Student: The target is a surface-adhesin E family protein from Caulobacteraceae, possibly just one domain: MVRLKARAWGSVGLIGGVLLAGSAAAENYRLVSGSSSALMITDVDGIRRTGDIAGFNTVMFSRRIEHFNGRASWATRTANEINCRTNQRREVRSSYLSEGGGVISSDAGSGAWQTISQGSTGWAIRDLACDRTLTPNNIEFGSSFNQAEQMARRVLGH

The starting binder is a nanobody: QVQLQESGGGLVQAGGSLRLSCAASGRTDSLFGMGWFRQAPGKEREFVATILLGLGTTYYTDSVKGRFTISRDNAKNTVYLQMNSLKPDDTAVYYCAAEKEFIPGNWGEDAFDYWGQGTQVTVSS

Structure prediction before any mutation:
Amino acid sequence: MVRLKARAWGSVGLIGGVLLAGSAAAENYRLVSGSSSALMITDVDGIRRTGDIAGFNTVMFSRRIEHFNGRASWATRTANEINCRTNQRREVRSSYLSEGGGVISSDAGSGAWQTISQGSTGWAIRDLACDRTLTPNNIEFGSSFNQAEQMARRVLGH
Amino acid sequence: QVQLQESGGGLVQAGGSLRLSCAASGRTDSLFGMGWFRQAPGKEREFVATILLGLGTTYYTDSVKGRFTISRDNAKNTVYLQMNSLKPDDTAVYYCAAEKEFIPGNWGEDAFDYWGQGTQVTVSS
């Protein structure tokens, strides 16, 4: 199926300092787990599959605030891969984010493949990434990082 | 650590309405969601509805959609189940349940950490 949003509005961005009136391709954040201390979301429209490997980012907002180089961070974005044939997941890179989603620092993930247990957060993510199965149970969590961050603040008390 | 107390059950004629309440006490700041299960005579306990306390998002089993509404009053640590257009098949013991962690699609009994004692709802024809 052709992704007409990207053709019509998806590559619209700031060109030559002019903000274009068209819509950029909206992100589609969905909740993949939550507790009173942390929320994990993913942009389901950003999931990419090459052969058996699905690549995608998760964002975790946490109640605890960390500081890096004097900058506060309450969110981590992790680049993940899932092997959809073997049902294993690995973290490729993690980034600590400032308010508004700017990257403060990044570290390579362990890169180690770990088996995904059924019934876990990892299995819910596997269903999204590998089967592209989206249900109403995958709560809509905003069409931008700012919207997602505002929702997370309401839950986690920031 | 968390105690749940249901109220509002009773006998009602078919087509009638009842409102159940579930008050949580104790370490309620650890809760992410609260909801309702029910168990009819001779049947397994089944999921009815849940609400995520910070987000306000609600979920319902298919047989109650459009008839039941779950809501919350976070200041009172209480959730409500408004049950309208009641049918004899809604007759059951209704249990309040609460969870510390939400994973989409996992609404089995084992996903819920705390349970109330149950309140009887009887719908007469």

How does it sit?

Tutor: With each chain numbered sequentially, Phe32 in the binder's CDR1 rests on target strand residues Gly34, Ser35 and Leu39. CDR2 reaches target Asn137, Ile139, Phe141 and Val155. CDR3 lies along the target's Leu31–Gly34 strand and also meets Ser120, Thr121, Asn137 and Asn138. All structures and binding effects here are model predictions, so experiments might show something different.

Student: With that as the baseline, what does editing the binder's phenylalanine 32 to leucine do?

Tutor: Phe32 packs against target Gly34, Ser35 and Leu39. The edit is predicted to diminish binding sharply, leaving no reliable pose. A flat ring probably covers the exposed backbone at glycine better than a branched chain can.

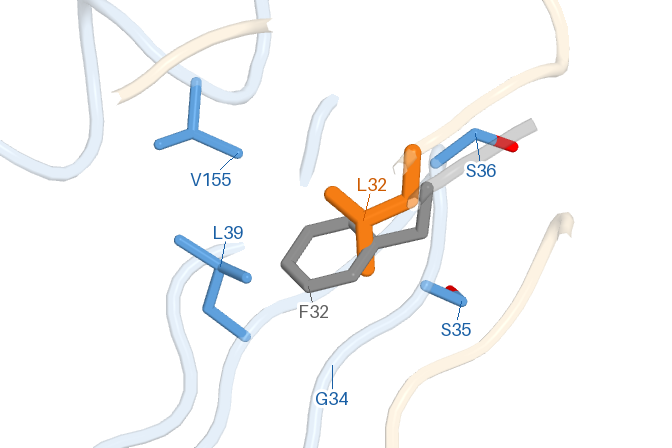
Phenylalanine 32 to leucine near target Gly34, Ser35 and Leu39, with the old side chain gray, the new one orange and target residues blue. Here and below, any dashes link polar atoms that lie close in one sampled model; only those that persist from model to model count as bonds in the text.

Student: And tyrosine 59 to serine, in CDR2?

Tutor: Tyr59 hydrogen-bonds to the backbone of target Asn137 and lies against Asn137 and Ile139. The mutant ranks better and becomes the baseline. Serine only grazes Asn137, so the contacts don't explain the gain.

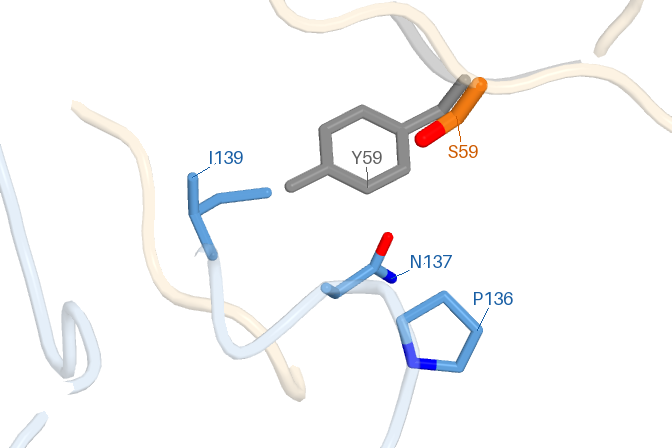
Tyrosine 59 to serine, with target Pro136, Asn137 and Ile139.

Student: What about isoleucine 103 to asparagine, in CDR3?

Tutor: Ile103 leans on target Ser120 and Thr121. Predicted binding hardly changes, so isoleucine stays. Asparagine hydrogen-bonds to Thr121, perhaps compensating for lost hydrophobic contact.

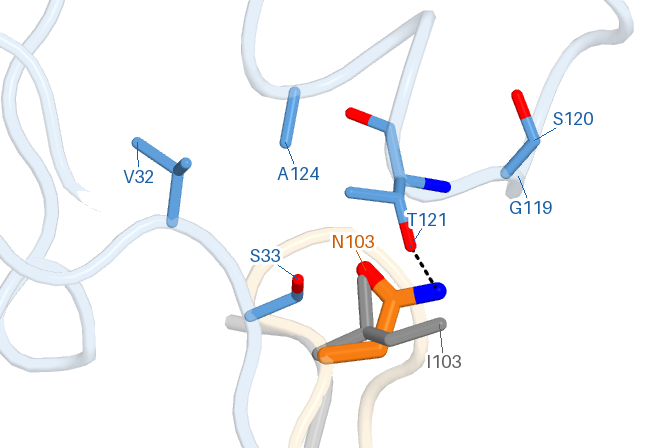
Isoleucine 103 to asparagine, beside target Ser120 and Thr121.

Student: Suppose phenylalanine 32 to leucine comes with glycine 54 to aspartate and lysine 100 to leucine.

Tutor: Phe32 covers its strand patch, while Gly54 brushes target Arg154 and Val155, and Lys100 skims target Gly34 through Ser36. This is a large predicted loss, with no dependable pose. Leu32 alone could account for it, so the other edits can't be judged.

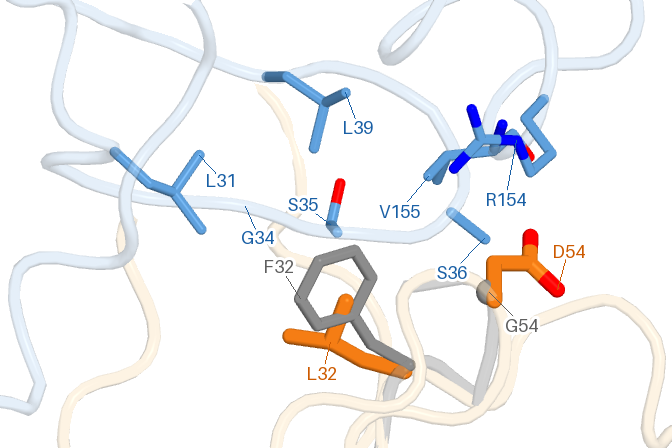
Phenylalanine 32 to leucine and glycine 54 to aspartate, laid onto the earlier pose near target Gly34, Leu39, Arg154 and Val155.

Student: Asparagine 106 to aspartate?

Tutor: Asn106 just reaches target Gly119. The mutant ranks about level, and the baseline stands. Aspartate makes no lasting contact, suggesting little was at stake.

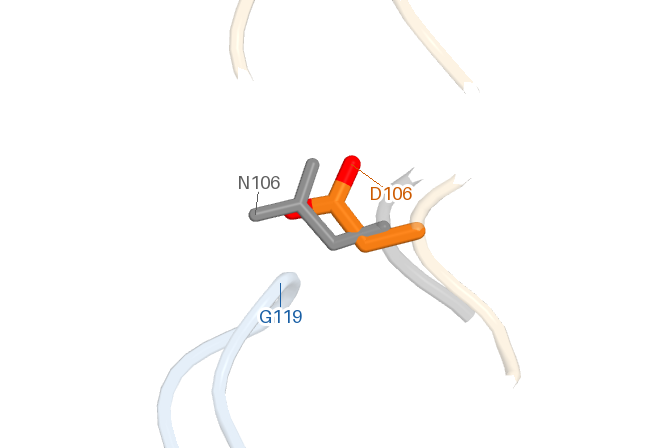
Asparagine 106 to aspartate, with target Gly119.

Student: How does phenylalanine 102 to tryptophan fare?

Tutor: Phe102 sits against target Leu31, Asn137 and Ile139, its backbone hydrogen-bonded to that of target Gly34. The edit is predicted to boost binding greatly and is carried forward. Tryptophan keeps the backbone bond, Leu31 and Ile139, and trades Asn137 for Ser33, while binder Pro104 loses target Asn138. The broader ring probably fills the space between strand and loop better.

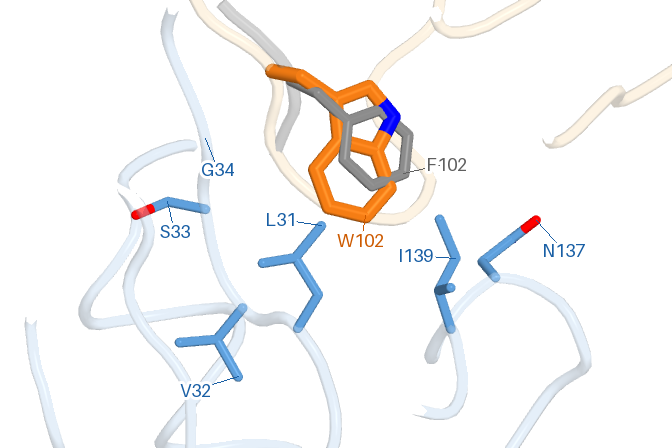
Phenylalanine 102 to tryptophan, among target Leu31, Ser33, Gly34 and Ile139.

Student: What about aspartate 29 to tyrosine, phenylalanine 32 to tryptophan and glycine 105 to phenylalanine together?

Tutor: Asp29 grazes target Ser36, Phe32 covers its usual patch, and Gly105 grazes target Asn137. The mutant is predicted to bind far worse. It docks differently: Tyr29 makes a backbone hydrogen bond with Ser36, Trp32 spreads to target Met40 and Met60, and Phe105 meets target Ser94, Tyr96 and Asp107. The added bulk may not fit the original pose, though no edit is isolated.

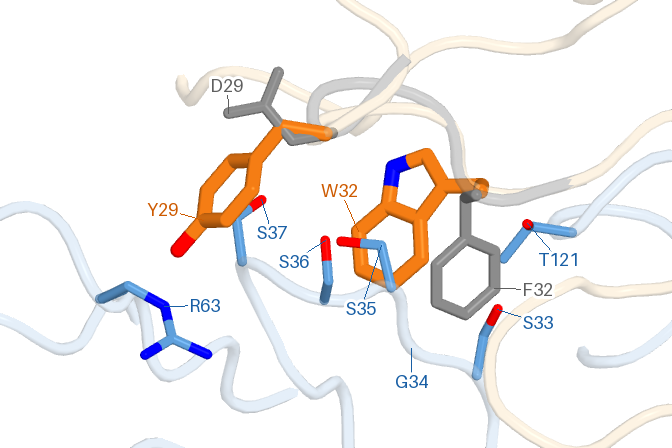
Phenylalanine 32 to tryptophan and aspartate 29 to tyrosine near target Ser33 through Ser37, with the old binder laid onto the new pose.

Student: And serine 59 to tyrosine, glutamate 101 to leucine and proline 104 to valine?

Tutor: Ser59 lightly touches target Asn137, Glu101 skims target Gly34 and Ser35, and Pro104 rests on target Val32 and Asn137. The result is a predicted gain, and all three enter the baseline. Val104 forms a backbone hydrogen bond with Val32 and reaches target Asn138. Tyr59 meets target Pro136 and Asn137, while Leu101 stays peripheral. Binder Trp102 adds Val32 and Asn137, and Gly105 gains a backbone bond with target Thr135.

Unlike proline, valine has a backbone NH to offer the strand. That is a plausible explanation, but the edits share the credit.

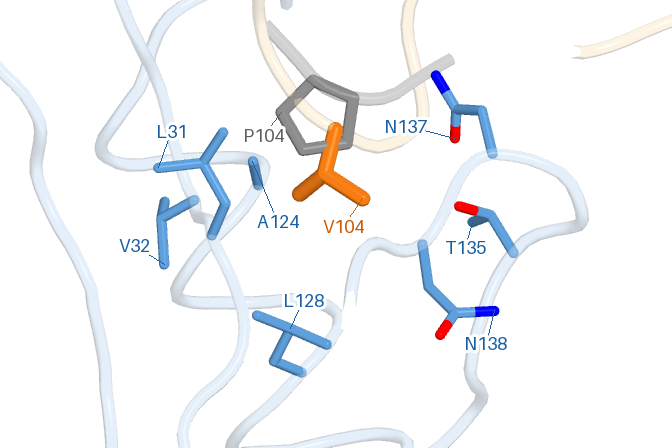
Proline 104 to valine, with target Val32, Asn137 and Asn138.

Student: Glycine 105 to arginine?

Tutor: Gly105 makes backbone hydrogen bonds with target Thr135 and Asn137. This mutant ranks worse and is dropped. Arginine forms a salt bridge with target Asp127 and lies against Thr135, but those backbone bonds vanish. Glycine's small size and flexibility probably let the loop approach closely.

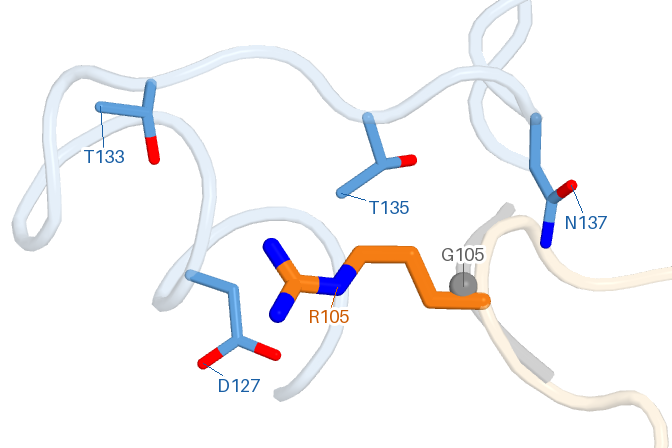
Glycine 105 to arginine, near target Asp127, Thr135 and Asn137.

Student: What comes of aspartate 29 to serine, glycine 54 to alanine, tryptophan 107 to phenylalanine and alanine 111 to methionine?

Tutor: Asp29 brushes target Ser36, Gly54 brushes target Val155, Trp107 covers target Thr135 through Asn137, and Ala111 has no regular partner. The mutant is predicted to bind better and takes over as baseline.

Ala54 now packs against Val155, Phe107 keeps only Asn137, and Ser29 and Met111 make glancing contacts. Binder Asn106 gains a hydrogen bond to the backbone of target Gly119, while Leu55, Tyr59 and Trp102 each give up some packing. The new methyl against hydrophobic Val155 may help, but its share is unknown.

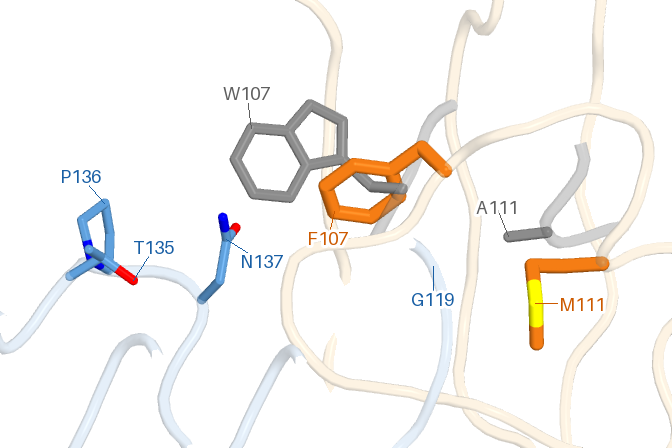
Tryptophan 107 to phenylalanine and alanine 111 to methionine, with target Gly119, Pro136 and Asn137.

Student: Now take serine 29 to glycine, tyrosine 59 to proline, isoleucine 103 to asparagine and glycine 105 to lysine.

Tutor: Ser29 grazes target Ser36, Tyr59 hydrogen-bonds to target Asn137, Ile103 leans on target Ser120 and Thr121, and Gly105 grazes Asn137. The predicted loss is large. The pose shifts, and although Gly29 gains backbone bonds with target Ser35 and Ser37, binder Val104 and Asn106 lose their hydrogen bonds and Trp102 leaves target Ser33. Proline in a binder strand and a long chain at 105 are both suspects.

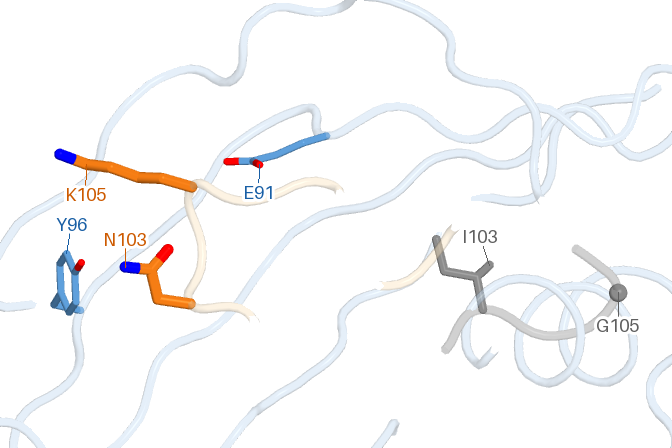
Isoleucine 103 to asparagine and glycine 105 to lysine, with target Glu91 and Tyr96 and the old binder laid onto the new pose.

Student: And methionine 34 to arginine, glutamate 99 to glutamine, lysine 100 to glutamate and leucine 101 to arginine?

Tutor: The binder's Met34 and Glu99 have no steady target contact, and Lys100 and Leu101 skim the area around target Gly34 and Ser35. Predicted binding is essentially unchanged, so the baseline remains. Contacts stay faint or absent, which probably explains why even a charge reversal is tolerated.

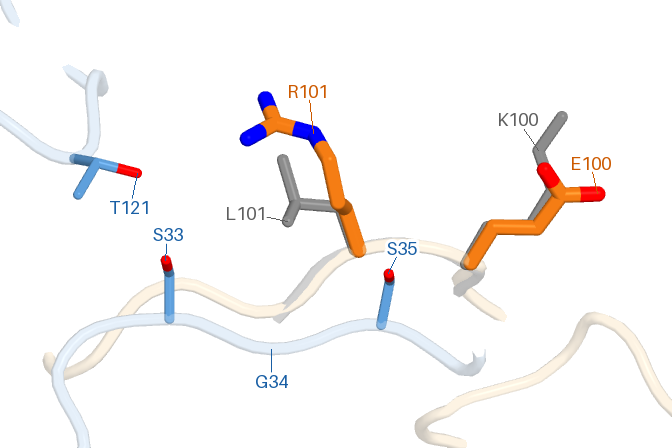
Lysine 100 to glutamate and leucine 101 to arginine, near target Ser33, Gly34 and Ser35.

Student: Phenylalanine 32 to histidine?

Tutor: Phe32 still lies on target Gly34, Ser35 and Leu39. The mutant ranks far worse, and no trustworthy pose emerges. Histidine is flat too, but likely too small and polar for this patch.

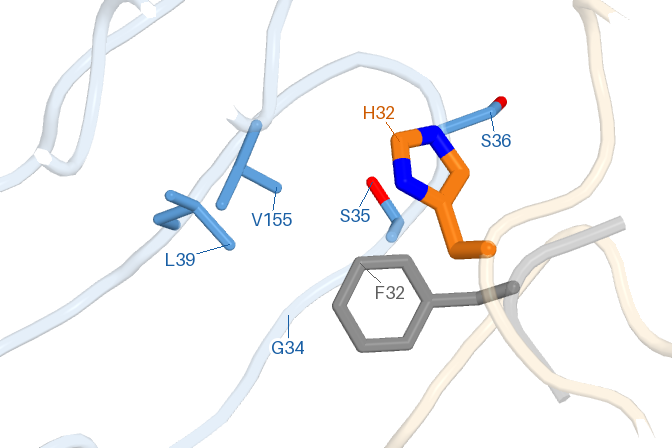
Phenylalanine 32 to histidine, with target Gly34, Ser35 and Leu39.

Student: What does leucine 52 to phenylalanine do?

Tutor: Leu52 only brushes target Ile139. The edit is predicted to diminish binding and isn't kept. Phe52 and binder Tyr59 now press on Ile139, and Leu55 gains a backbone bond with target Arg154, but Asn106 loses its bond to target Gly119. The ring may nudge the binder out of its preferred seating.

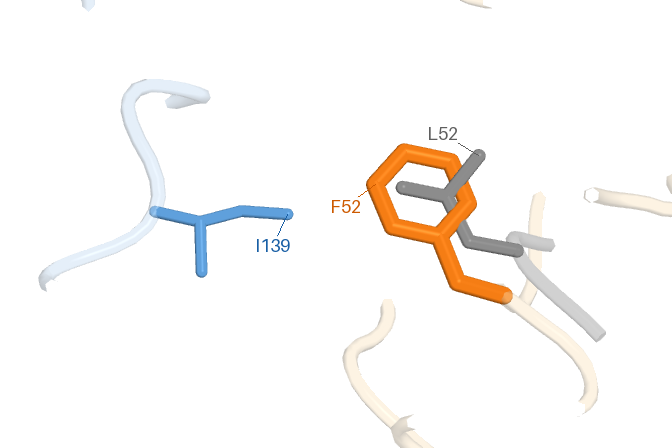
Leucine 52 to phenylalanine, beside target Ile139.

Student: How about phenylalanine 32 to leucine, lysine 100 to tryptophan, phenylalanine 107 to serine and methionine 111 to serine?

Tutor: Phe32 covers its patch and Phe107 rests on target Asn137, while Lys100 skims target Gly34 through Ser36 and Met111 grazes target Gly119. This mutant is predicted to bind much worse. In a different pose, Leu32 keeps only Gly34, Trp100 finds no steady partner, and the serines graze target Gln114 and Ser117. Losing Phe32 is probably enough to explain it.

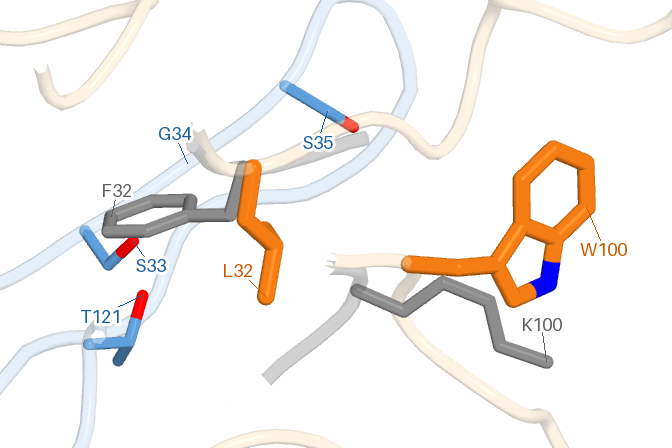
Phenylalanine 32 to leucine and lysine 100 to tryptophan near target Gly34 and Ser35, with the old binder laid onto the new pose.

Student: And serine 29 to arginine, phenylalanine 32 to leucine and leucine 101 to tyrosine?

Tutor: Ser29 and Leu101 lightly touch target Ser36 and Ser33 through Ser35, respectively, and Phe32 holds its usual place. There is a steep predicted loss, with no convincing pose. The new ring at 101 apparently can't substitute for the one at 32.

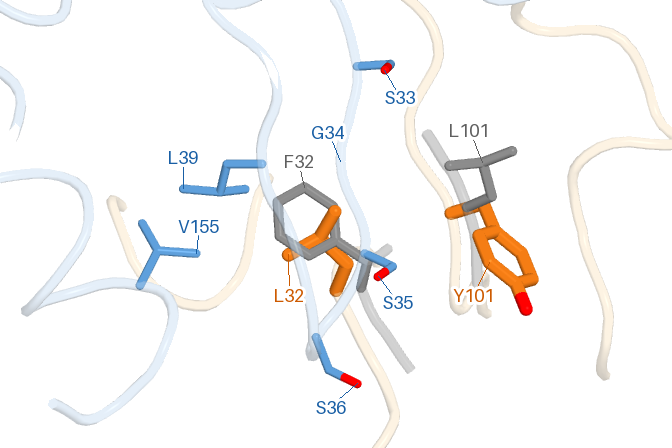
Phenylalanine 32 to leucine and leucine 101 to tyrosine, near target Ser33 through Ser36 and Leu39.

Student: What about phenylalanine 32 to leucine alone on this baseline?

Tutor: Phe32 contacts target Gly34, Ser35 and Leu39, as at the start. The mutant ranks far worse and again lacks a reliable pose. The gains elsewhere seem not to have made this ring dispensable.

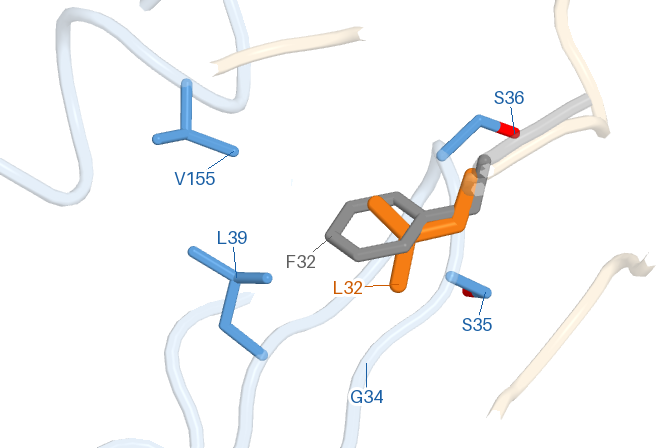
Phenylalanine 32 to leucine, with target Gly34, Ser35 and Leu39.

Student: Serine 29 to glycine?

Tutor: Ser29 grazes target Ser36. The edit is predicted to leave binding about the same, so serine stays. Glycine makes the same faint contact, suggesting this edit did not drive the earlier loss it was part of.

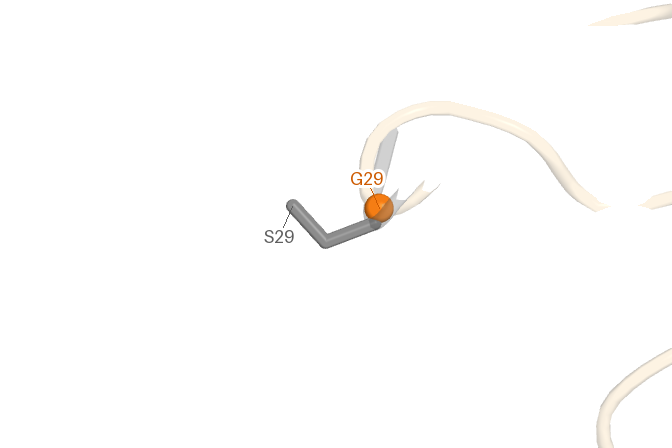
Serine 29 to glycine, with no target residue close enough to draw.

Student: Which design comes out best?

Tutor: The baseline that combines Trp102, Leu101 and Val104 with Ser29, Ala54, Phe107 and Met111, with tyrosine back at 59. It is predicted to bind far better than the start, and its modelled interface is confident: QVQLQESGGGLVQAGGSLRLSCAASGRTSSLFGMGWFRQAPGKEREFVATILLALGTTYYTDSVKGRFTISRDNAKNTVYLQMNSLKPDDTAVYYCAAEKLWIVGNFGEDMFDYWGQGTQVTVSS

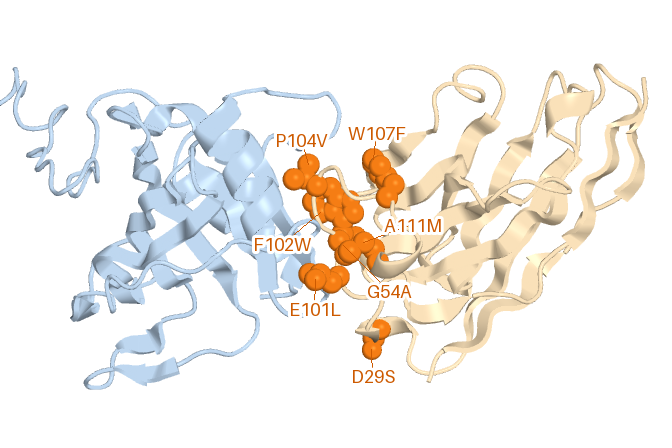
The final complex, target pale blue and binder pale orange, with side chains that differ from the start as orange spheres.

Student: So what does this target want from a binder?

Tutor: The predictions favor aromatic rings at the target's Leu31–Ser35 strand: binder Phe32 over Gly34, Ser35 and Leu39, and Trp102 against Leu31, Ser33 and Ile139. They also favor backbone pairing, from binder 102 to target Gly34 and, though never tested alone, from Val104 to target Val32.

Around that core, binder Ala54 and Leu55 offer hydrophobic chains to target Val155, Thr57 meets target Ile139, Tyr59 and Phe107 cover target Asn137, and Asn106 bonds to target Gly119. Tyrosine isn't essential at 59, position 103 accepts isoleucine or asparagine, and 100 and 101 appear permissive.

The predictions argue against replacing Phe32, enlarging Leu52 to phenylalanine, or putting a bulky chain at Gly105, even one that forms a salt bridge.